Study Questions: Antibody Variants Against Ribosome-Binding Factor A

The target is ribosome-binding factor A from Clostridia, possibly one domain of it.

Target sequence: MSKYRRGRINDAVAEELGVALREVREPKVQDNFISITRAEVAPDLKYATVWFSCMGDTKEALAGLTKCTGMLRHHLAVTLNLRITPELHFVKDGSIEHGAHIAELLEKISKSETPAKQDGEGDNGHA

Starting antibody, heavy-chain and light-chain variable domains, each numbered sequentially along its own chain: VH: EVQLVQSGAEVKKPGASVKVSCKASGYTFTRDSIHWVRQAPGQGLEWMGRISPSSGVTNYAQKFQGRVTMTRDTSISTAYMELSRLRSDDTAVYYCARYYADYWGQGTLVTVSS VL: QSVLTQPPSVSEAPRQRVTISCSGSSSNIGAGNVHWYQQLPGKAPKLLIYYNDERPAGVSDRFSGSKSGTSASLAISGLQSEDEADYYCAATDHSLYEFVFGGGTKLTVL

Co-folded model of the target and the binder:
């Protein structure tokens, strides 16, 4: 089993879960601005770790995704023609949330006459 | 059976703040998001933000970031929206709505006039 | 400007069929689900269609919704005078991190 082939199944799972999210009818998934960022599938296909970004309530997002695992696993089985469909474990991808915050701060600095000061809480850049 | 009952109409001067309440009944308050939507006279619907009642986590529309605060009191199943530094173009009917607006409050008219 | 684009008005004769369009992008309609609201004059909005094509209890089967790509459509068949209202589409936008409404469509039954 080559690492190239495992990388392709990881990307395929992440992509298809992203597609499946469009069909999810769970409020906790739809209210929380969820995107699938990456996946890592075990070599035996029994388990997959799935990272997601969330700009809403992470606890709600995780509960909603967990509630929908049956539908999401079914989608994977059908679209990827898997003999074994992995159990899904959802994990918040903190790197995207952190990067988005930093980008927001840099945008505020570039628009102001003076650099954004200490304690940027409540300093909402006027659009 | 599900009801969202809002506080009464208010008249405010520019620069003031307003806090609108939304009392929920007929369902488990902490299960579903509460959204706030406003409508200026003769205009369309404008989403302001949402709150998760269980955790208090909020998302605000960029237009209102820094002026709006959404809170809740789970002991009385009530959500609140406070809009500060009011100006005349904030005159609108303010609605609370449950989860993708399957139930709407009756609306609260806020008039901002000098 | 509304993130979702609707015609400002549509009109059609009684008992005919009308379609109201809602045009969005890959970050909203293309990434999620569309909901439709009816607002009668002087009333709060009322949910008409959710999750693209579902009707809540009490909504007539004369109302139907569909979605294709980045566009959605509300169809009303057997038009009645009480269908005169404003109609709004709505969706979650995953690039703005907001719930967004269309600008609304005023339906007149002639």
């Amino acid at each position: 089993m080559s690492k190239y082939r495992r990388g392709r199944i990881n990307d395929a799972v992440a992509e298809e879960l992203g597609v499946a999210l469009r069909e999810v009818r769970e409020p906790k998934v739809q209210d929380n601005f969820i995107s699938i960022t990456r996946a890592e599938v075990a070599p035996d296909l029994k388990y997959a770790t799935v990272w997601f970004s969330c700009m809403g309530d992470t606890k709600e997002a995780l509960a909603g995704l967990t509630k929908c695992t049956g539908m999401l696993r079914h989608h994977l089985a059908v679209t990827l023609n898997l003999r074994i469909t992995p159990e899904l474990h959802f994990v918040k991808d903190g790197s995207i949330e952190h990067g988005a915050h930093i980008a927001e701060l840099l945008e505020k600095i570039s628009k102001s006459e003076t650099p954004a000061k200490q304690d940027g809480e409540g300093d909402n850049g006027h659009a | 059976e599900v009801q969202l009952v809002q506080s009464g109409a208010e008249v405010k001067k520019p620069g003031a703040s307003v806090k609108v309440s939304c009392k929920a009944s007929g369902y488990t308050f902490t299960r579903d998001s509460i959204h706030w939507v406003r409508q200026a006279p003769g205009q369309g619907l404008e989403w302001m933000g949402r709150i998760s009642p269980s955790s208090g986590v909020t998302n605000y529309a960029q237009k209102f970031q820094g002026r709006v605060t959404m809170t809740r009191d789970t002991s009385i199943s009530t959500a609140y929206m406070e809009l500060s530094r009011l100006r005349s173009d904030d005159t609108a009917v303010y609605y609370c709505a449950r989860y993708y607006a399957d139930y709407w409050g009756q609306g609260t008219l806020v008039t901002v006039s000098s | 400007q509304s993130v979702l684009t609707q015609p400002p008005s549509v009109s059609e004769a009684p008992r005919q069929r009308v379609t109201i369009s809602c045009s969005g992008s890959s970050s909203n309609i293309g990434a999620g689900n569309v909901h439709w609201y009816q607002q009668l004059p002087g009333k709060a909005p009322k949910l008409l269609i959710y999750y693209n094509d579902e009707r809540p209890a009490g909504v007539s089967d004369r109302f139907s919704g569909s979605k294709s790509g980045t566009s959605a459509s509300l169809a009303i068949s057997g038009l009645q005078s009480e269908d005169e209202a404003d109609y709004y589409c709505a969706a979650t936008d995953h690039s703005l991190y907001e719930f967004v409404f269309g600008g609304g469509t005023k339906l007149t039954v002639l």

Every structure and every effect below is computed, not measured: each variant is judged by how a structure prediction model rates its interface beside the parent's, and whether any of these antibodies really binds is unknown.

1. Give me a call on heavy-chain S55I with light-chain D53S: keep, cut, or indifferent? Cut; predicted binding worsens by a large margin, and the parent stays. In the parent, heavy-chain S55 (CDR-H2) hydrogen-bonds to target D57, and light-chain D53 (CDR-L2) forms a salt bridge with target R25. The model cannot settle the variant on the target, so its new contacts are unknown. A likely reason is lost polarity: isoleucine's side chain cannot hydrogen-bond, and serine carries no charge to offer R25.

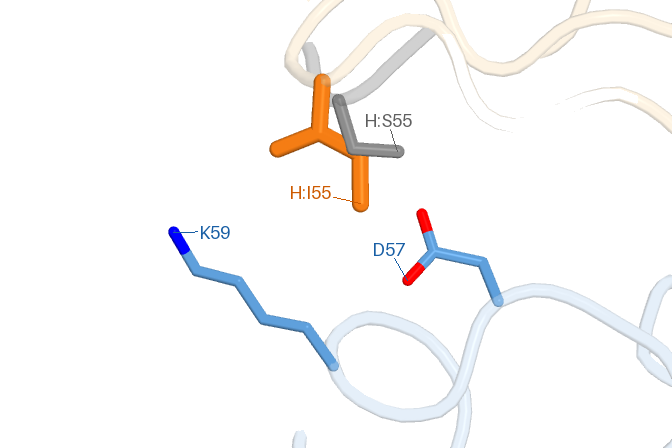
Heavy-chain S55I near target D57 and K59, laid onto the parent's pose, with the old side chain in gray, the new one in orange and target residues in blue. In every panel, a dashed line is a polar contact in that particular model; a bond that most other predictions lack is treated as absent in the text.

2. Should I expect light-chain Y51R plus D53S to boost binding? No, expect a steep predicted decline; the parent is unchanged. Both residues sit in CDR-L2 and meet target R25. Y51 packs against it and hydrogen-bonds to its backbone, while D53 pairs with its charge. No reliable placement emerges for the variant. Charge probably matters here: Y51R brings a positive side chain towards a positive target residue, just as D53S removes a negative one.

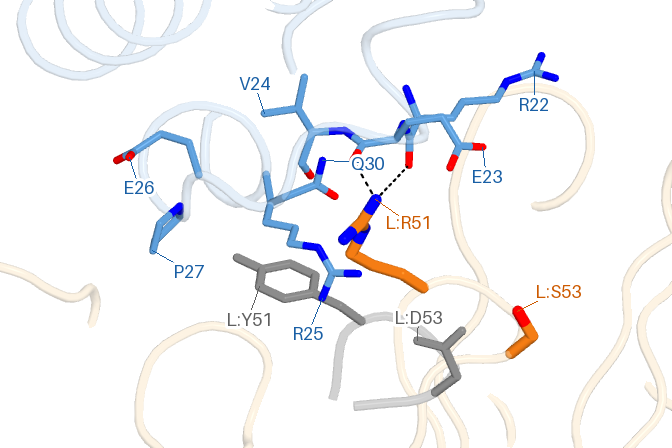
Light-chain Y51R and D53S, with target R22, E23, V24, R25, E26, P27 and Q30.

3. What verdict would you give light-chain E54D and T92N for binding the target? Favourable; predicted binding goes up, and both replacements carry forward into the new parent. D54 (CDR-L2) keeps the salt bridge that E54 made with target R25. N92 (CDR-L3) keeps T92's side-chain hydrogen bond to the backbone of target Q30 and its packing on target F33. Elsewhere, heavy-chain H35 loses its hydrogen bond to target D31, and heavy-chain N59 no longer packs on F33. The contacts therefore don't explain the gain, and the two replacements cannot be credited separately.

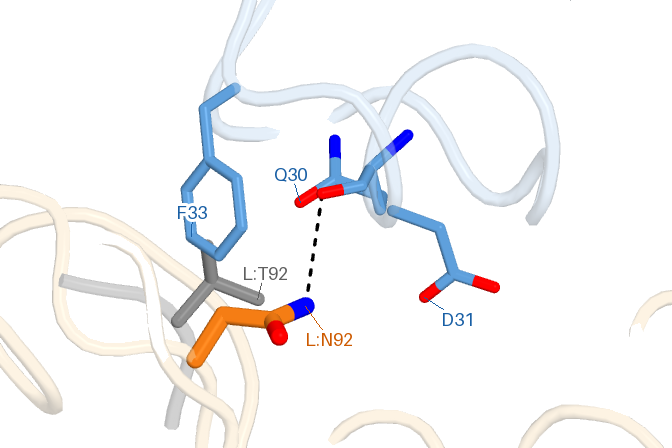
Light-chain T92N beside target Q30, D31 and F33.

4. Is the variant with heavy-chain V57S and light-chain G30D, D53E and D93L predicted to strengthen or weaken binding to the target? Predicted to weaken it, and severely; the parent stands. Heavy-chain V57 (CDR-H2) packs on target D57, and light-chain D53 holds its salt bridge with R25. Light-chain G30 (CDR-L1) and D93 (CDR-L3) make only slight contact, with target R22 and F33 respectively. The model loses confidence in how the variant docks. D53E preserves the negative charge, so charge loss at that position cannot be the reason, and the culprit among the four stays unidentified.

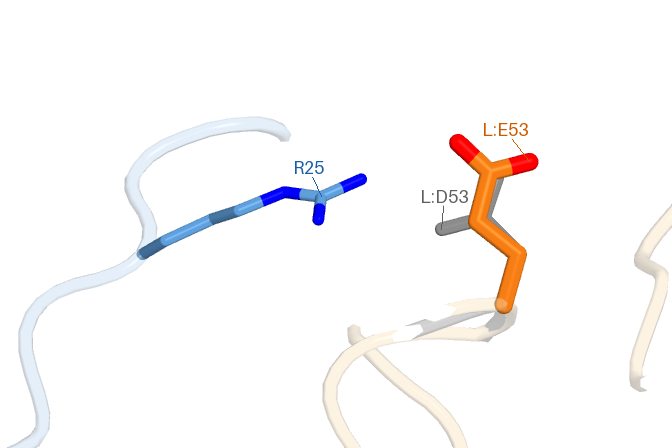
Light-chain D53E near target R25, laid onto the parent's pose.

5. Give me a call on heavy-chain S33Y with light-chain Y51E: keep, cut, or indifferent? Cut; predicted binding falls a long way, and the parent remains. Heavy-chain S33 (CDR-H1) lightly touches target D31, while light-chain Y51 packs on target R25 and hydrogen-bonds to it through its own backbone. The variant has no dependable docked position. Glutamate's charge should suit R25, so a charge clash there is not the explanation. The much greater bulk of tyrosine at heavy-chain 33 may be a problem, but the pairing leaves that open.

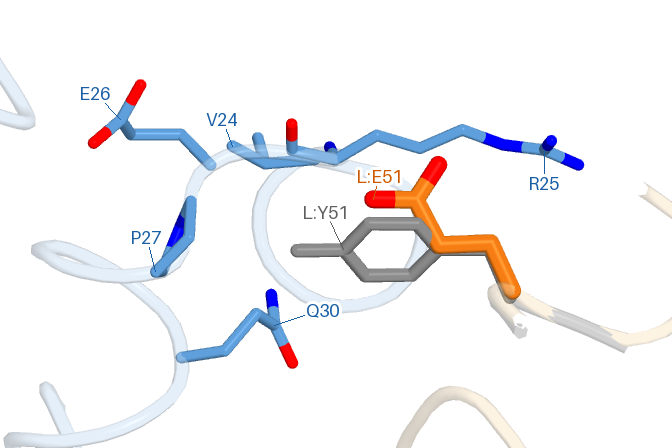
Light-chain Y51E among target V24, R25, E26, P27 and Q30, laid onto the parent's pose.

6. Should I expect heavy-chain R50P plus light-chain G30D to boost binding? No, expect a large predicted drop; the parent is retained. Heavy-chain R50 (CDR-H2) does several jobs: it packs on target D31, hydrogen-bonds to N32 and forms a salt bridge with E60. Light-chain G30 only grazes target R22. The variant's pose is too uncertain to read. Proline has neither charge nor a polar side chain, so it could not replace arginine's polar contacts, which is a plausible reason for the fall.

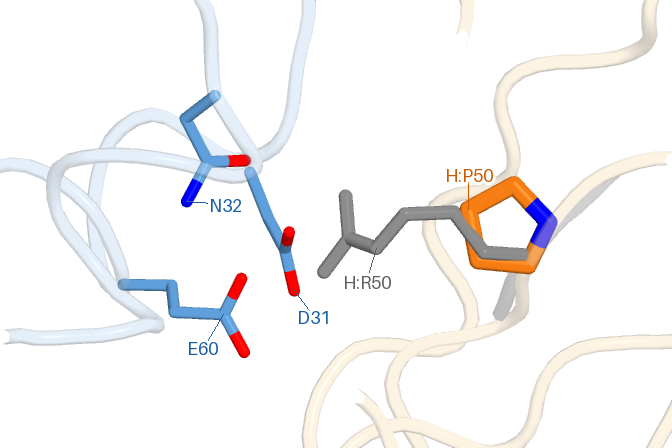
Heavy-chain R50P near target D31, N32 and E60, laid onto the parent's pose.

7. What verdict would you give light-chain N33F and P56A for binding the target? Favourable; predicted binding goes up, and both join the parent. In CDR-L1, N33 has only light contact with target R22, V24 and Q30, whereas F33 packs on R22, E23, V24, R25 and Q30. Residue 56 (CDR-L2) has no lasting target contact before or after. Light-chain N92 also gains a hydrogen bond to target D31. The broader surface of phenylalanine probably helps, though P56A was never tested apart from it.

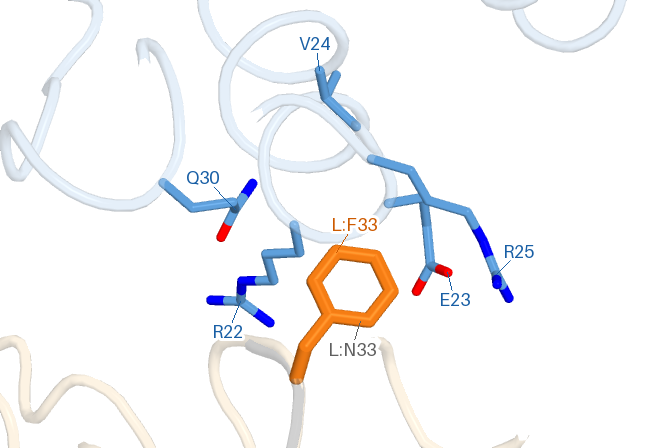
Light-chain N33F with target R22, E23, V24, R25 and Q30, the old binder laid onto the new pose.

8. Is the variant with light-chain F33Y, D53S, D54F and E98R predicted to strengthen or weaken binding to the target? Predicted to weaken it greatly; the parent holds. F33 packs across target R22, E23, V24, R25 and Q30, D53 and D54 both form salt bridges with R25, and E98 (CDR-L3) brushes F33 of the target. The variant cannot be placed with confidence. Removing two negative charges that face R25 is the likeliest reason, but F33Y and E98R could contribute too.

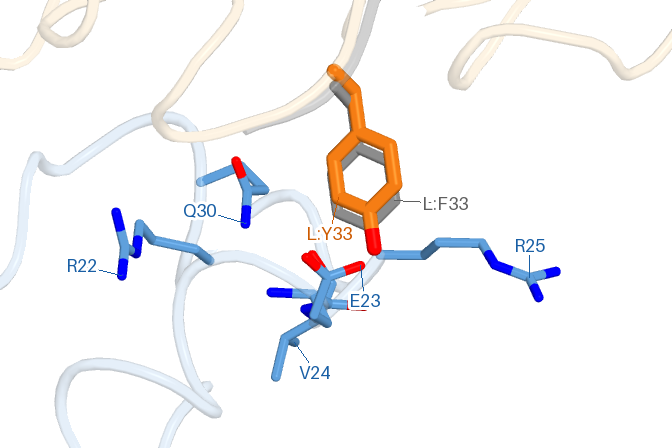
Light-chain F33Y with target R22, E23, V24, R25 and Q30.

9. Give me a call on heavy-chain S54E with light-chain H94M: keep, cut, or indifferent? Keep; predicted binding improves, and both replacements enter the parent. Heavy-chain S54 (CDR-H2) has no stable target contact, while E54 lightly touches target K59, a residue of opposite charge. Light-chain M94 (CDR-L3) packs on target F33, as H94 did. Two hydrogen bonds disappear: light-chain Y51 to the backbone of target E26, and light-chain N92 to D31. The contacts account for the gain only weakly, and they do not separate the two replacements.

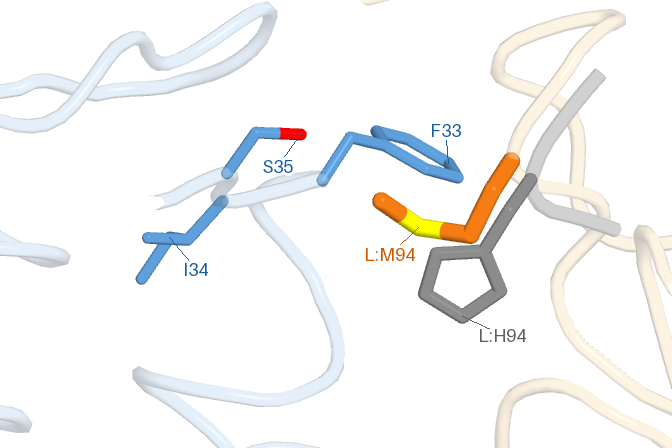
Light-chain H94M beside target F33, I34 and S35.

10. Should I expect heavy-chain R50N plus light-chain Y97T to boost binding? No, expect a large predicted decline; the parent is kept. Heavy-chain R50 packs on target D31, hydrogen-bonds to D31's backbone and to N32, and pairs with E60. N50 holds none of these. Light-chain T97 (CDR-L3) still packs on target F33 and M55, as Y97 did. Heavy-chain N59 also loses its hydrogen bond to the backbone of M55. Asparagine is shorter and uncharged, so the lost contacts at position 50 are the likelier cause, though not an isolated one.

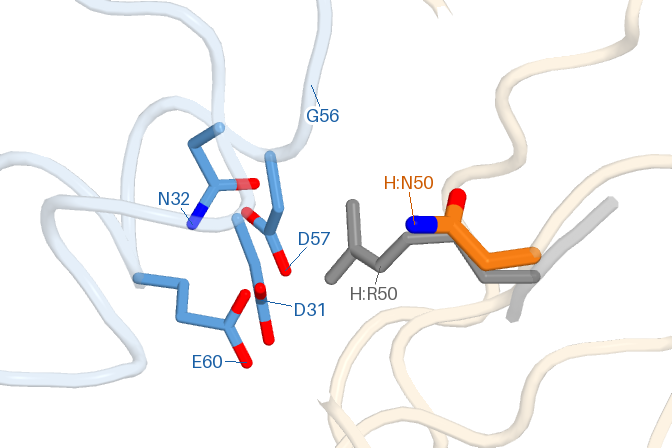
Heavy-chain R50N with target D31, N32, G56, D57 and E60.

11. What verdict would you give heavy-chain S52R and N59V for binding the target? Unfavourable; predicted binding goes down sharply, and the parent survives. Both sit in CDR-H2. S52 packs on target D57, whereas R52 turns to E60, packing on it and forming a salt bridge. N59's side chain hydrogen-bonds to the backbone of target M55, while V59 makes only glancing contact with F33, M55 and G56. Valine's side chain cannot hydrogen-bond, which may be why the new salt bridge fails to compensate.

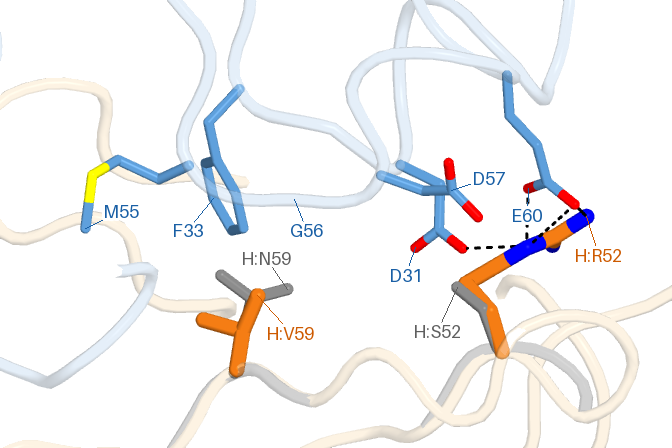
Heavy-chain S52R and N59V near target D31, F33, M55, G56, D57 and E60, the old binder laid onto the new pose.

12. Is the variant with heavy-chain V57D and light-chain D54K predicted to strengthen or weaken binding to the target? Predicted to weaken it by a wide margin; the parent persists. Heavy-chain V57 packs on target D57, and light-chain D54 forms a salt bridge with target R25. The variant's docking is unresolved. Each replacement brings a charge towards a target residue of the same sign, aspartate towards D57 and lysine towards R25, so repulsion is a reasonable inference for the pair.

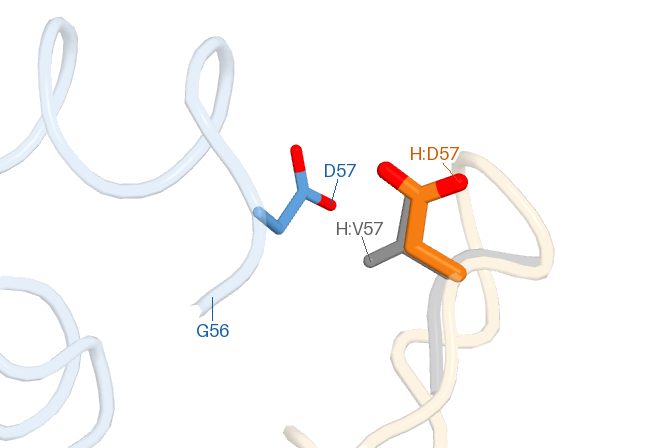
Heavy-chain V57D near target G56 and D57, laid onto the parent's pose.

13. Give me a call on heavy-chain R31E, R50K and S55H with light-chain Y51H: keep, cut, or indifferent? Keep; predicted binding improves, and all four become part of the parent. Heavy-chain K50 retains the contacts with target D31 and N32 but exchanges the salt bridge with E60 for one with D31. H55 keeps the hydrogen bond to D57 and packs on D57 and K59. Light-chain H51 packs on R25 and hydrogen-bonds to it. Heavy-chain R31 (CDR-H1) gives up a slight contact with K28. Heavy-chain Y100 gains a hydrogen bond to R25's backbone, while light-chain D53 loses its salt bridge with R25. Lysine preserves the positive charge at position 50, which may help, but the gain belongs to the group.

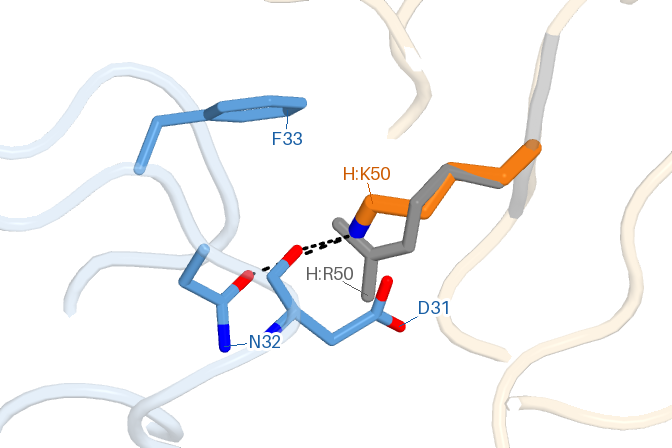
Heavy-chain R50K near target D31, N32 and F33, the old binder laid onto the new pose.

14. Should I expect heavy-chain Y99K plus light-chain F99S to boost binding? No, expect no real change in predicted binding; the parent is left as it was. Heavy-chain Y99 (CDR-H3) packs on target P27 and D31, while K99 packs on P27 alone. Light-chain residue 99 (CDR-L3) skims target F33 either way. Heavy-chain H35 and K50 lose their hydrogen bond and salt bridge to D31, and Y100 loses its hydrogen bond to R25's backbone. Why these losses cost so little is not clear from the contacts.

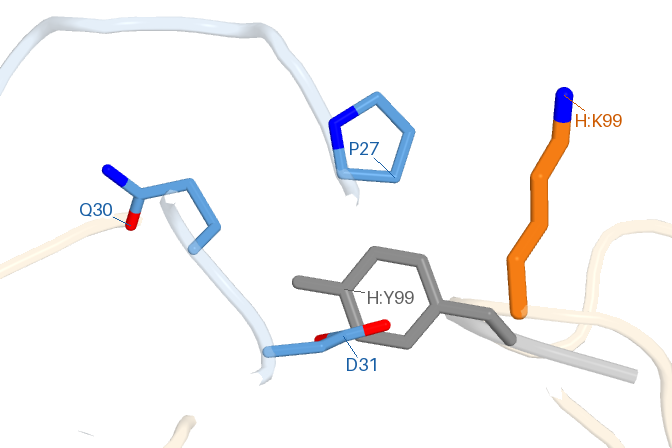
Heavy-chain Y99K beside target P27, Q30 and D31.

15. What verdict would you give heavy-chain H55N and Y99I for binding the target? Unfavourable; predicted binding goes down, plainly, and the parent stays in place. N55 still hydrogen-bonds to and packs on target D57 but no longer packs on K59. I99 has no firm target contact, where Y99 packs on P27 and D31. Heavy-chain Y100 shifts, gaining contacts with Q30 and D31 but losing its bond to R25's backbone, and K50 loses its salt bridge with D31. Smaller side chains at both positions probably give up useful contact.

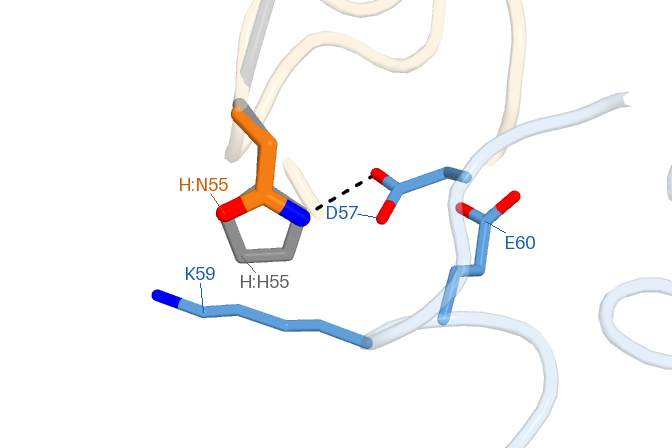
Heavy-chain H55N with target D57, K59 and E60.

16. Is the variant with light-chain G32S and E98I predicted to strengthen or weaken binding to the target? Neither; predicted binding stays about the same, and the parent is not replaced. G32 (CDR-L1) slightly touches target R22, and S32 does not. Residue 98 makes the same faint contact with target F33 as glutamate or isoleucine. Heavy-chain Y100 loses its hydrogen bond to R25's backbone. With such light contacts at both positions, a flat result is unsurprising.

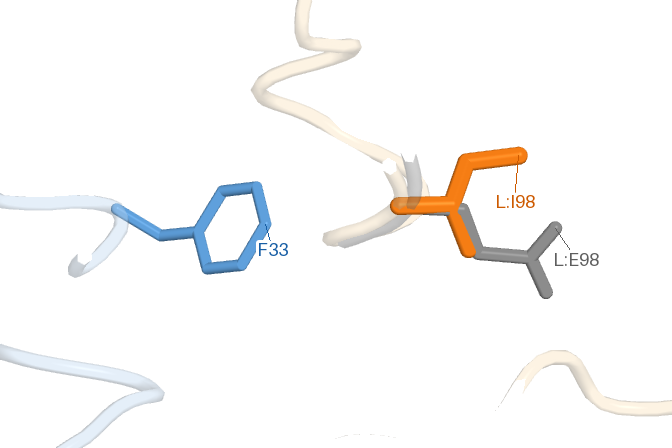
Light-chain E98I near target F33, the old binder laid onto the new pose.

The overall best is the parent formed in question 13, which is predicted to bind far better than the starting antibody. It carries heavy-chain R31E, R50K, S54E and S55H, and light-chain N33F, Y51H, E54D, P56A, T92N and H94M.

Best design, heavy-chain and light-chain variable domains: VH: EVQLVQSGAEVKKPGASVKVSCKASGYTFTEDSIHWVRQAPGQGLEWMGKISPEHGVTNYAQKFQGRVTMTRDTSISTAYMELSRLRSDDTAVYYCARYYADYWGQGTLVTVSS VL: QSVLTQPPSVSEAPRQRVTISCSGSSSNIGAGFVHWYQQLPGKAPKLLIYHNDDRAAGVSDRFSGSKSGTSASLAISGLQSEDEADYYCAANDMSLYEFVFGGGTKLTVL

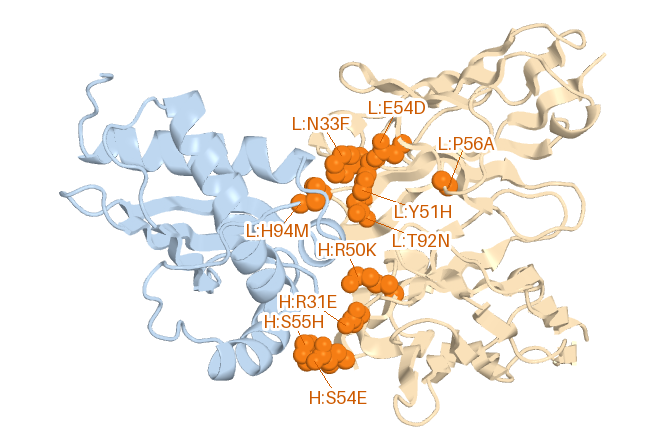
The whole final complex, with the target in pale blue, the binder in pale orange, and side chains that differ from the start shown as orange spheres.

What does this target want from a binder? The predictions favor a positive, long side chain at heavy-chain 50, facing target D31 and N32: arginine and lysine both serve, while proline and asparagine appear only in variants that fall far. Around target D57, they favor a polar residue at heavy-chain 55 and valine at 57, and they advise against adding negative charge there. Asparagine at heavy-chain 59 suits the M55 backbone.

Target R25 favors a negative residue at light-chain 54, where glutamate and aspartate both work, and tyrosine or histidine at 51. Keeping D53 is prudent, though its salt bridge is absent from the best design. Phenylalanine at light-chain 33 offers broad packing, and light-chain 92, 94 and 97 together cover target F33. At heavy-chain 99, tyrosine and lysine score alike, while isoleucine features in a weaker variant. Most of these replacements were tested in groups, so each lesson about a single position remains an inference.